The target is Stage V sporulation protein G from unclassified Planctomycetota, possibly a single domain of it.

Target sequence: MVITEVKIKLMPGREDKLRAFCSVTLDDSLVIRELKVIEGSKGTFVAMPSRKLTEKCSRCGVKNHIRSFYCNECGAKLIPQKGFKDVKGNPKFHAEIAHPINTQAREYIQKTVLDAYGKEVQLSAQPGYKPSAMEDLTEE

Starting nanobody, numbered sequentially along the chain: QVQLQESGGGLVQAGGSLRLSCAVSGITSSNYDVYWYRQAPGKQRELVAIIEDDGITNYADSAKGRFTISRDNTKNTVYLQMDNLKPEDTAVYYCNAEYLGFNYWGQGTQVTVSS

All structures and binding outcomes here are computational predictions, and none has been measured.

Round 1 makes the mutation G101T in the binder's CDR3, and it is predicted to boost binding. Glycine has no lasting contact with the target, while threonine only grazes the target's F45 and A47, and the binder's Y37 loses its hydrogen bond to target R67. These contacts do little to explain the gain. A small branched side chain may steady the loop in a useful shape. The T101 design becomes the incumbent.

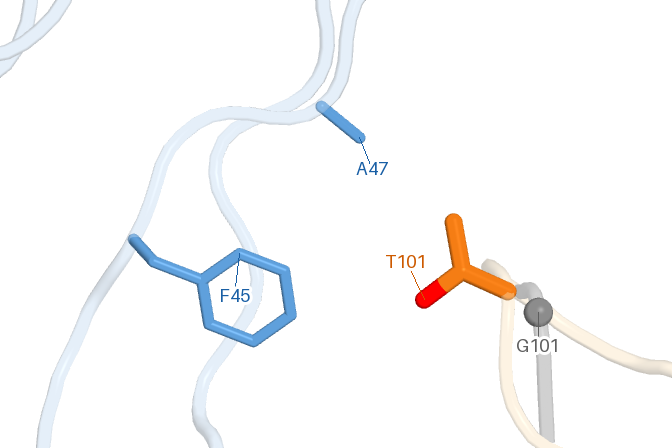
G101T beside target F45 and A47, with the old side chain in gray, the new one in orange and the target's residues in blue. These views use one predicted model apiece and draw its polar contacts as dashes; only those that persist from model to model count as bonds in the text.

Round 2 tries N58A in CDR2, and predicted affinity decreases. The asparagine rests against target S68 and hydrogen-bonds to the backbone of target F69 and Y70. Alanine keeps the S68 contact but has no polar group to make the bonds, which probably accounts for the loss. A new hydrogen bond from the backbone of binder T57 to target N72 does not make up for it, and N58 stays.

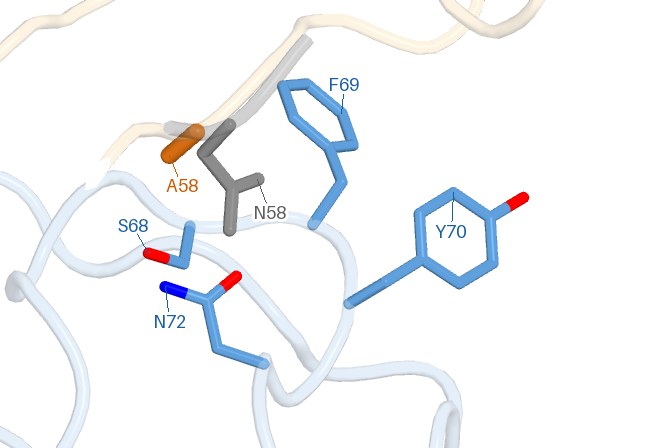
N58A with target S68, F69, Y70 and N72.

In round 3, the CDR3 mutation L100M brings a large predicted loss. Leucine lies against the target's L18, I38 and K17, a largely nonpolar surface if the lysine's carbon chain is included. With methionine, the complex cannot be modelled reliably, so there are no new contacts to compare. Since methionine is also hydrophobic, the site may depend on leucine's particular shape. The incumbent stands.

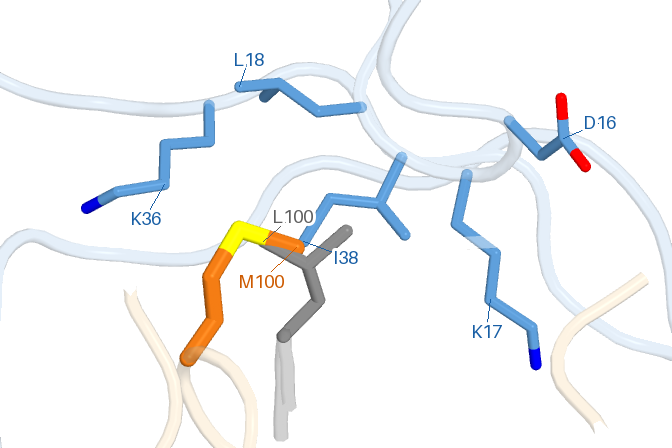
L100M with target D16, K17, L18, K36 and I38.

Round 4 shortens a CDR2 side chain with E52D, which is inferior to the incumbent by the score. Both acids form a salt bridge with the target's K52, but only glutamate also lies against target H65. Its extra methylene seems to let it do both jobs, so preserving the charge is not enough. The binder keeps E52.

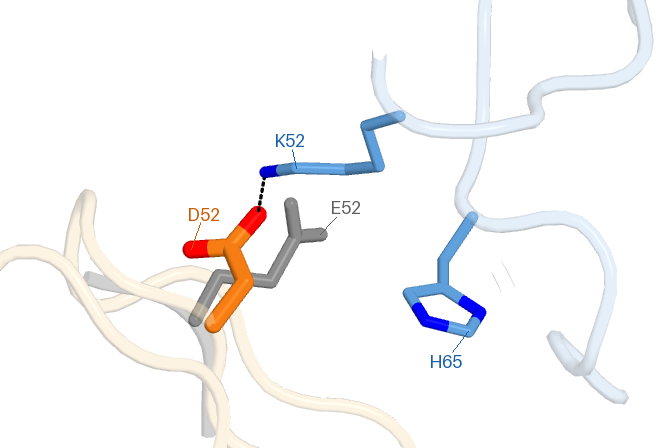
E52D with target K52 and H65.

Round 5 tests L100I in CDR3, and predicted affinity decreases sharply. Isoleucine still meets target I38 but loses the contacts that leucine makes with target K17 and L18. The two side chains are isomers, and isoleucine branches closer to the backbone, which plausibly keeps it from spanning the same patch. L100 is retained.

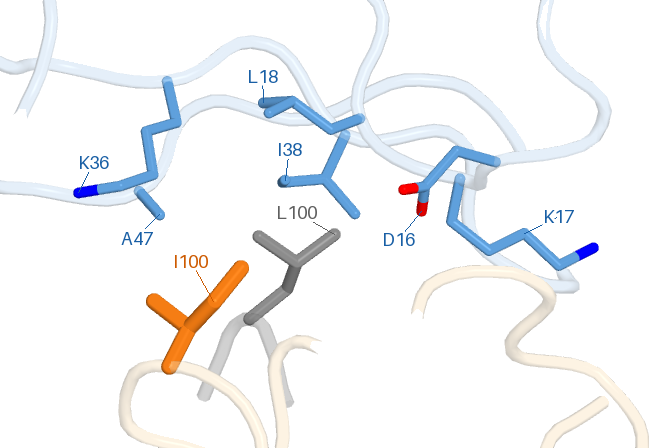
L100I with target D16, K17, L18, K36, I38 and A47.

Round 6 introduces T101D in CDR3 and is predicted to diminish binding. Threonine's light contact with target F45 and A47 gives way to an equally light one with target S50 and H94. Aspartate gains no salt bridge, so it may pay the cost of shedding water from its charge with little in return. Threonine remains.

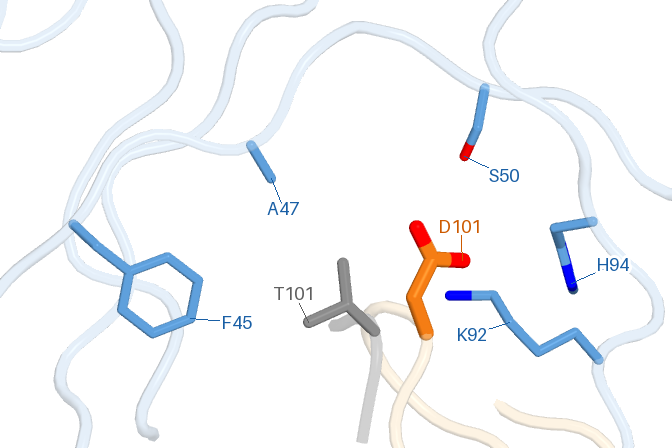
T101D with target F45, A47, S50, K92 and H94.

The mutation in round 7 is L100R, again in CDR3, and it is predicted to be very harmful. No dependable model of the complex emerges. Arginine would put a long, positively charged side chain where leucine fits against target L18 and I38, next to the target's own positive K17. Both shape and charge are likely mismatches, and the mutation is dropped.

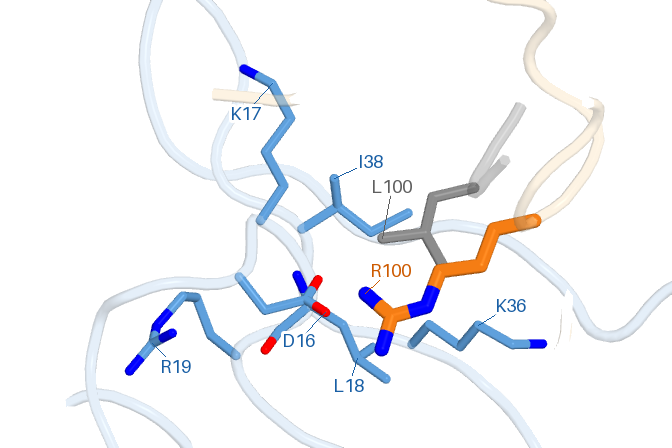
L100R, overlaid on the incumbent's pose, with target D16, K17, L18, R19, K36 and I38.

Round 8 places N103E in CDR3, giving a predicted loss. Asparagine sits against target N90 and hydrogen-bonds to the backbone of target P91, whereas glutamate merely brushes target F93. A carboxylate cannot donate a hydrogen bond as an amide can, and here it finds no replacement partner. The binder's Y35 also shifts from target H65 and F93 toward R67, so the cause may not be wholly local. The incumbent is unchanged.

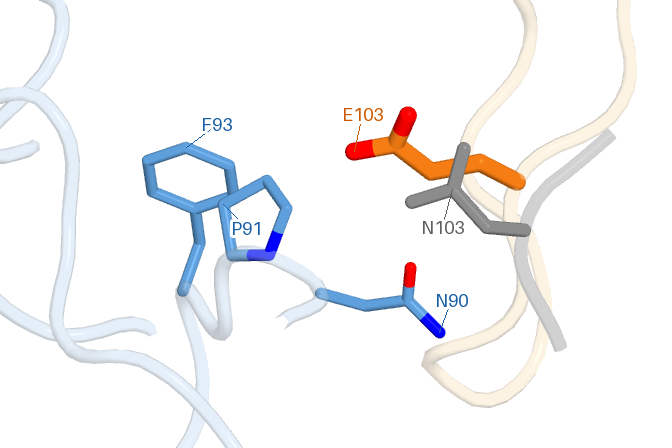
N103E with target N90, P91 and F93.

With N58L in CDR2, round 9 is far inferior by the score. The variant's position on the target is too uncertain for its contacts to be read. Leucine is close to asparagine in size and outline but cannot hydrogen-bond to the backbone of target F69 and Y70. Covering those polar groups without satisfying them could be why it fares even worse than the smaller alanine. N58 is kept.

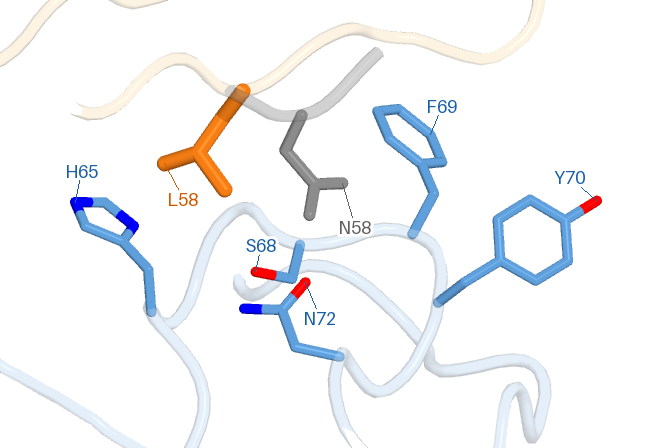
N58L with target H65, S68, F69, Y70 and N72.

Round 10 makes N58T at the same CDR2 position, and predicted affinity decreases. Threonine preserves the contact with target S68 and the hydrogen bond to the F69 backbone, but misses the Y70 backbone. The binder's D61 also stops resting on target Y70. A short hydroxyl side chain apparently does only part of the amide's work, and the incumbent holds.

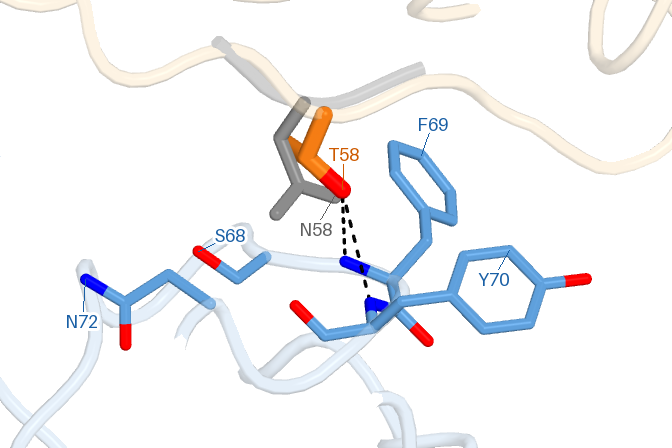
N58T with target S68, F69, Y70 and N72.

Round 11 puts T101P into CDR3 and is predicted to diminish binding greatly. Threonine only skims target F45 and A47, yet the proline variant yields no trustworthy complex. Proline restricts the backbone and removes its amide hydrogen, so it may distort the loop right beside the binder's sensitive L100. T101 stays.

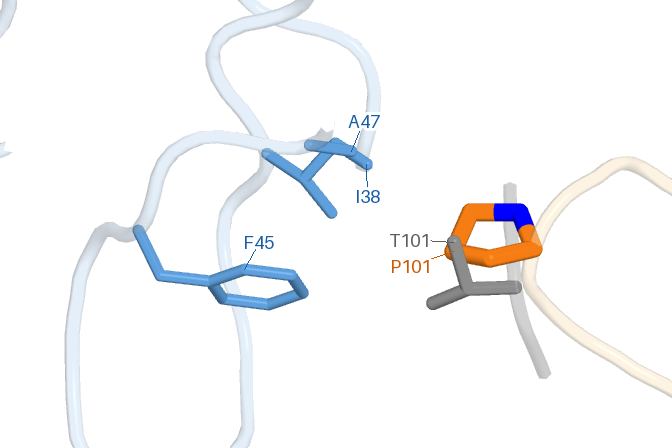
T101P, overlaid on the incumbent's pose, with target I38, F45 and A47.

In round 12, Y35R in CDR1 produces a large predicted loss. Tyrosine hydrogen-bonds to target H65 and lies against both H65 and F93, while arginine settles on no partner. The binder's L47, D61 and E98 lose contacts as well. The likely problem is trading an aromatic ring for a flexible positive side chain near the target's R67. The mutation is rejected.

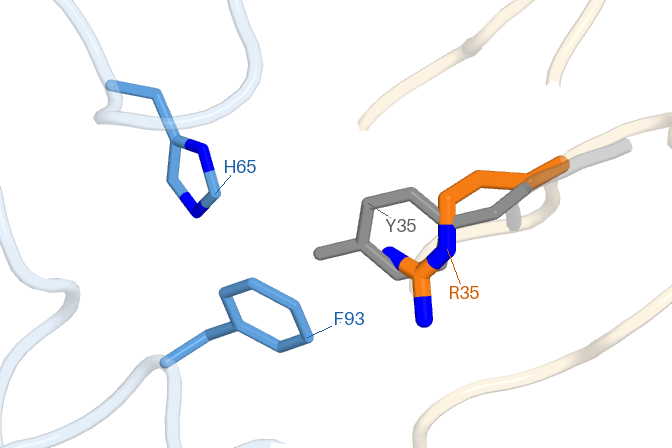
Y35R with target H65 and F93.

Round 13 combines E98D and N103Q in CDR3, and the pair is superior to the incumbent by the score. At binder position 98, aspartate gives up glutamate's hydrogen bond to the target F93 backbone, keeps one to H94 and adds a salt bridge with R67. At position 103, glutamine leaves target N90 and P91 to lie against F93.

The binder's Y35 also moves from target H65 and F93 to R67, and both it and binder Y37 hydrogen-bond to that arginine. Fuller engagement of R67 is a plausible reason for the gain, although a similar shift accompanied the loss in round 8. Neither mutation is tested alone, so neither can take the credit. Both enter the new incumbent.

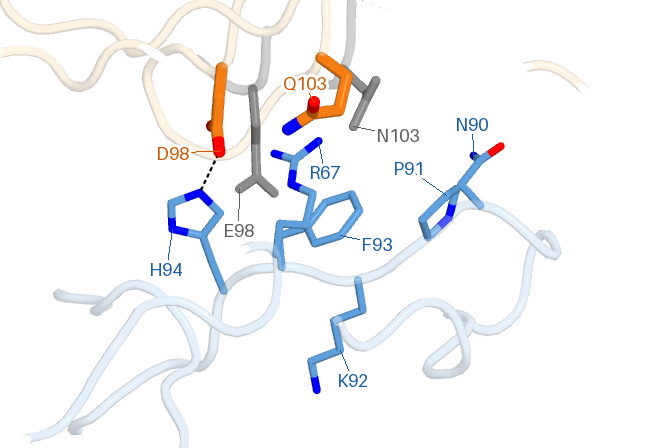
E98D and N103Q with target R67, N90, P91, K92, F93 and H94.

Round 14 pairs N96G with Y104V in CDR3, and predicted affinity decreases steeply. In the incumbent, N96 just reaches target R67 and Y104 hydrogen-bonds to target K17. The variant has no reliably modelled binding position. Valine cannot make that hydrogen bond, and glycine may loosen the base of the loop, but their effects cannot be separated. Neither is carried forward.

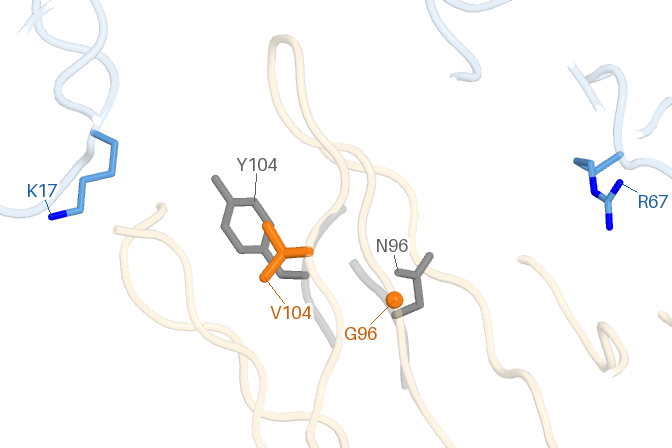
N96G and Y104V with target K17 and R67.

Round 15 tries L100Y in CDR3, which is predicted to be very harmful. In this incumbent, leucine touches target K17, L18, K36 and I38. Tyrosine keeps L18 and K36 and reaches F21, but loses K17 and I38. Binder T28 no longer rests on target D16, and binder Y104 loses its bond to target K17. Salt bridges gained with target K52 do not compensate. The ring seems too bulky for a site that suits leucine's shape, so L100 remains.

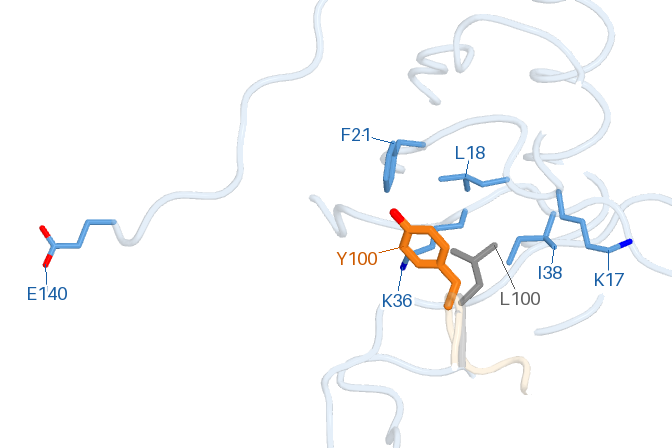
L100Y with target K17, L18, F21, K36, I38 and E140.

Round 16 makes Y35W in CDR1, for a predicted gain. The incumbent's tyrosine touches and hydrogen-bonds to target R67. Tryptophan gives up that bond but lies against target H65, R67 and F93 together, so its broader ring system appears to cover a patch that tyrosine only partly spans.

Elsewhere, the binder's E52 and D53 gain salt bridges with target K52, and binder T101 gains a backbone hydrogen bond to target K92, while binder I50 and N58 stop resting on target F69. The W35 design becomes the incumbent.

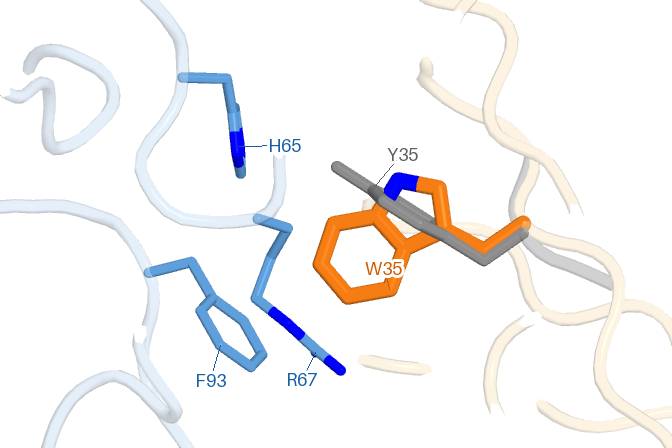
Y35W with target H65, R67 and F93.

Round 17 tests G26Y in CDR1, and it is predicted to be harmless, leaving binding about the same. Glycine and tyrosine alike make only glancing contact with target E15, D16 and K17. The position seems to lie at the rim of the interface, where a ring can be accommodated without adding anything. G26 is kept.

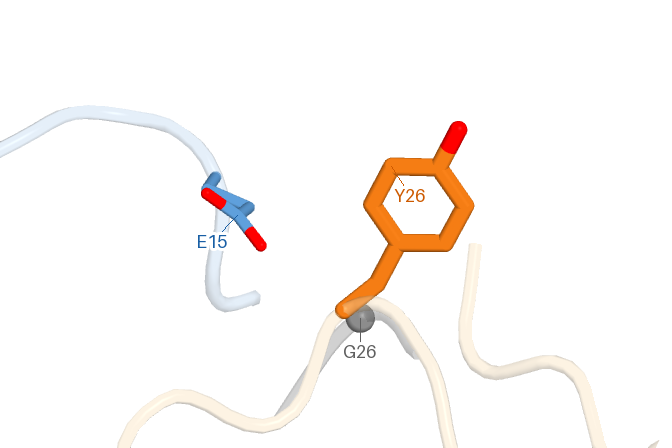
G26Y with target E15.

Round 18 introduces N58S in CDR2 and is predicted to diminish binding. Serine retains the contact with target S68 and the bond to the F69 backbone, but loses asparagine's hydrogen bonds to the Y70 backbone and to N72. Binder T101 also loses its bonds to target K92. As with threonine, a hydroxyl seems an incomplete substitute for the longer amide. The incumbent stands.

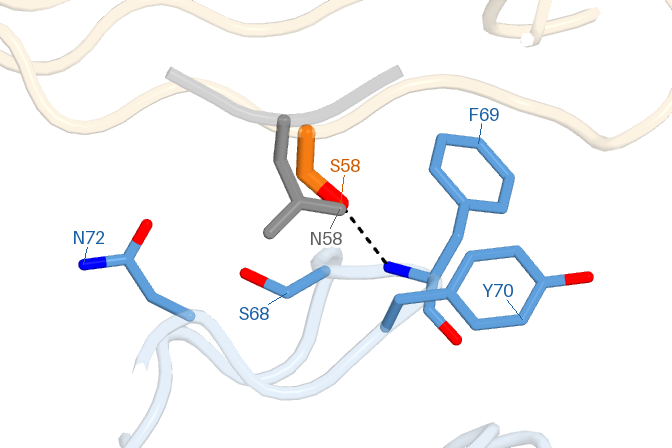
N58S with target S68, F69, Y70 and N72.

The best design overall is the one from round 16, carrying Y35W, E98D, G101T and N103Q. It is far superior to the starting nanobody by the score, and its interface is modelled with confidence.

Final sequence: QVQLQESGGGLVQAGGSLRLSCAVSGITSSNYDVWWYRQAPGKQRELVAIIEDDGITNYADSAKGRFTISRDNTKNTVYLQMDNLKPEDTAVYYCNADYLTFQYWGQGTQVTVSS

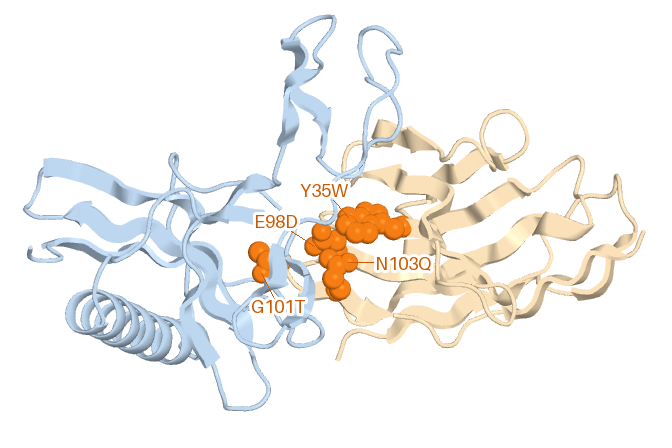
The final complex, with the target in pale blue, the binder in pale orange and the side chains that differ from the start as orange spheres.

Against this target, the predictions favor three side chains most clearly. Leucine at binder position 100 fits target K17, L18, K36 and I38, and methionine, isoleucine, arginine and tyrosine all bring large predicted losses. Asparagine at binder position 58 bonds to target N72 and the backbone of F69 and Y70, and is preferred to alanine, serine, threonine and especially leucine. A broad aromatic at binder position 35, with tryptophan the best tried, covers target H65, R67 and F93.

Around these, the predictions favor glutamate over aspartate at binder position 52, where it reaches both target K52 and H65, and threonine at 101, which in the final model bonds to target K92. Binder D98 and Q103 are supported only as a pair, and D98's salt bridge is not among the final contacts. Binder N96 and Y104 are best kept until tested separately, while position 26 tolerates tyrosine without benefit. The binder's D33 and D53 at target K52, T28 and Y99 at target D16, F102 at target F45, and framework residues along target R67, F69 and Y70 also form part of the modelled interface, but are never varied.

The predictions argue against arginine at binder positions 35 and 100, a lone change to an acid at 101 or 103, and proline at 101. They also warn against assuming that a conservative swap is safe where a side chain reaches several target residues at once.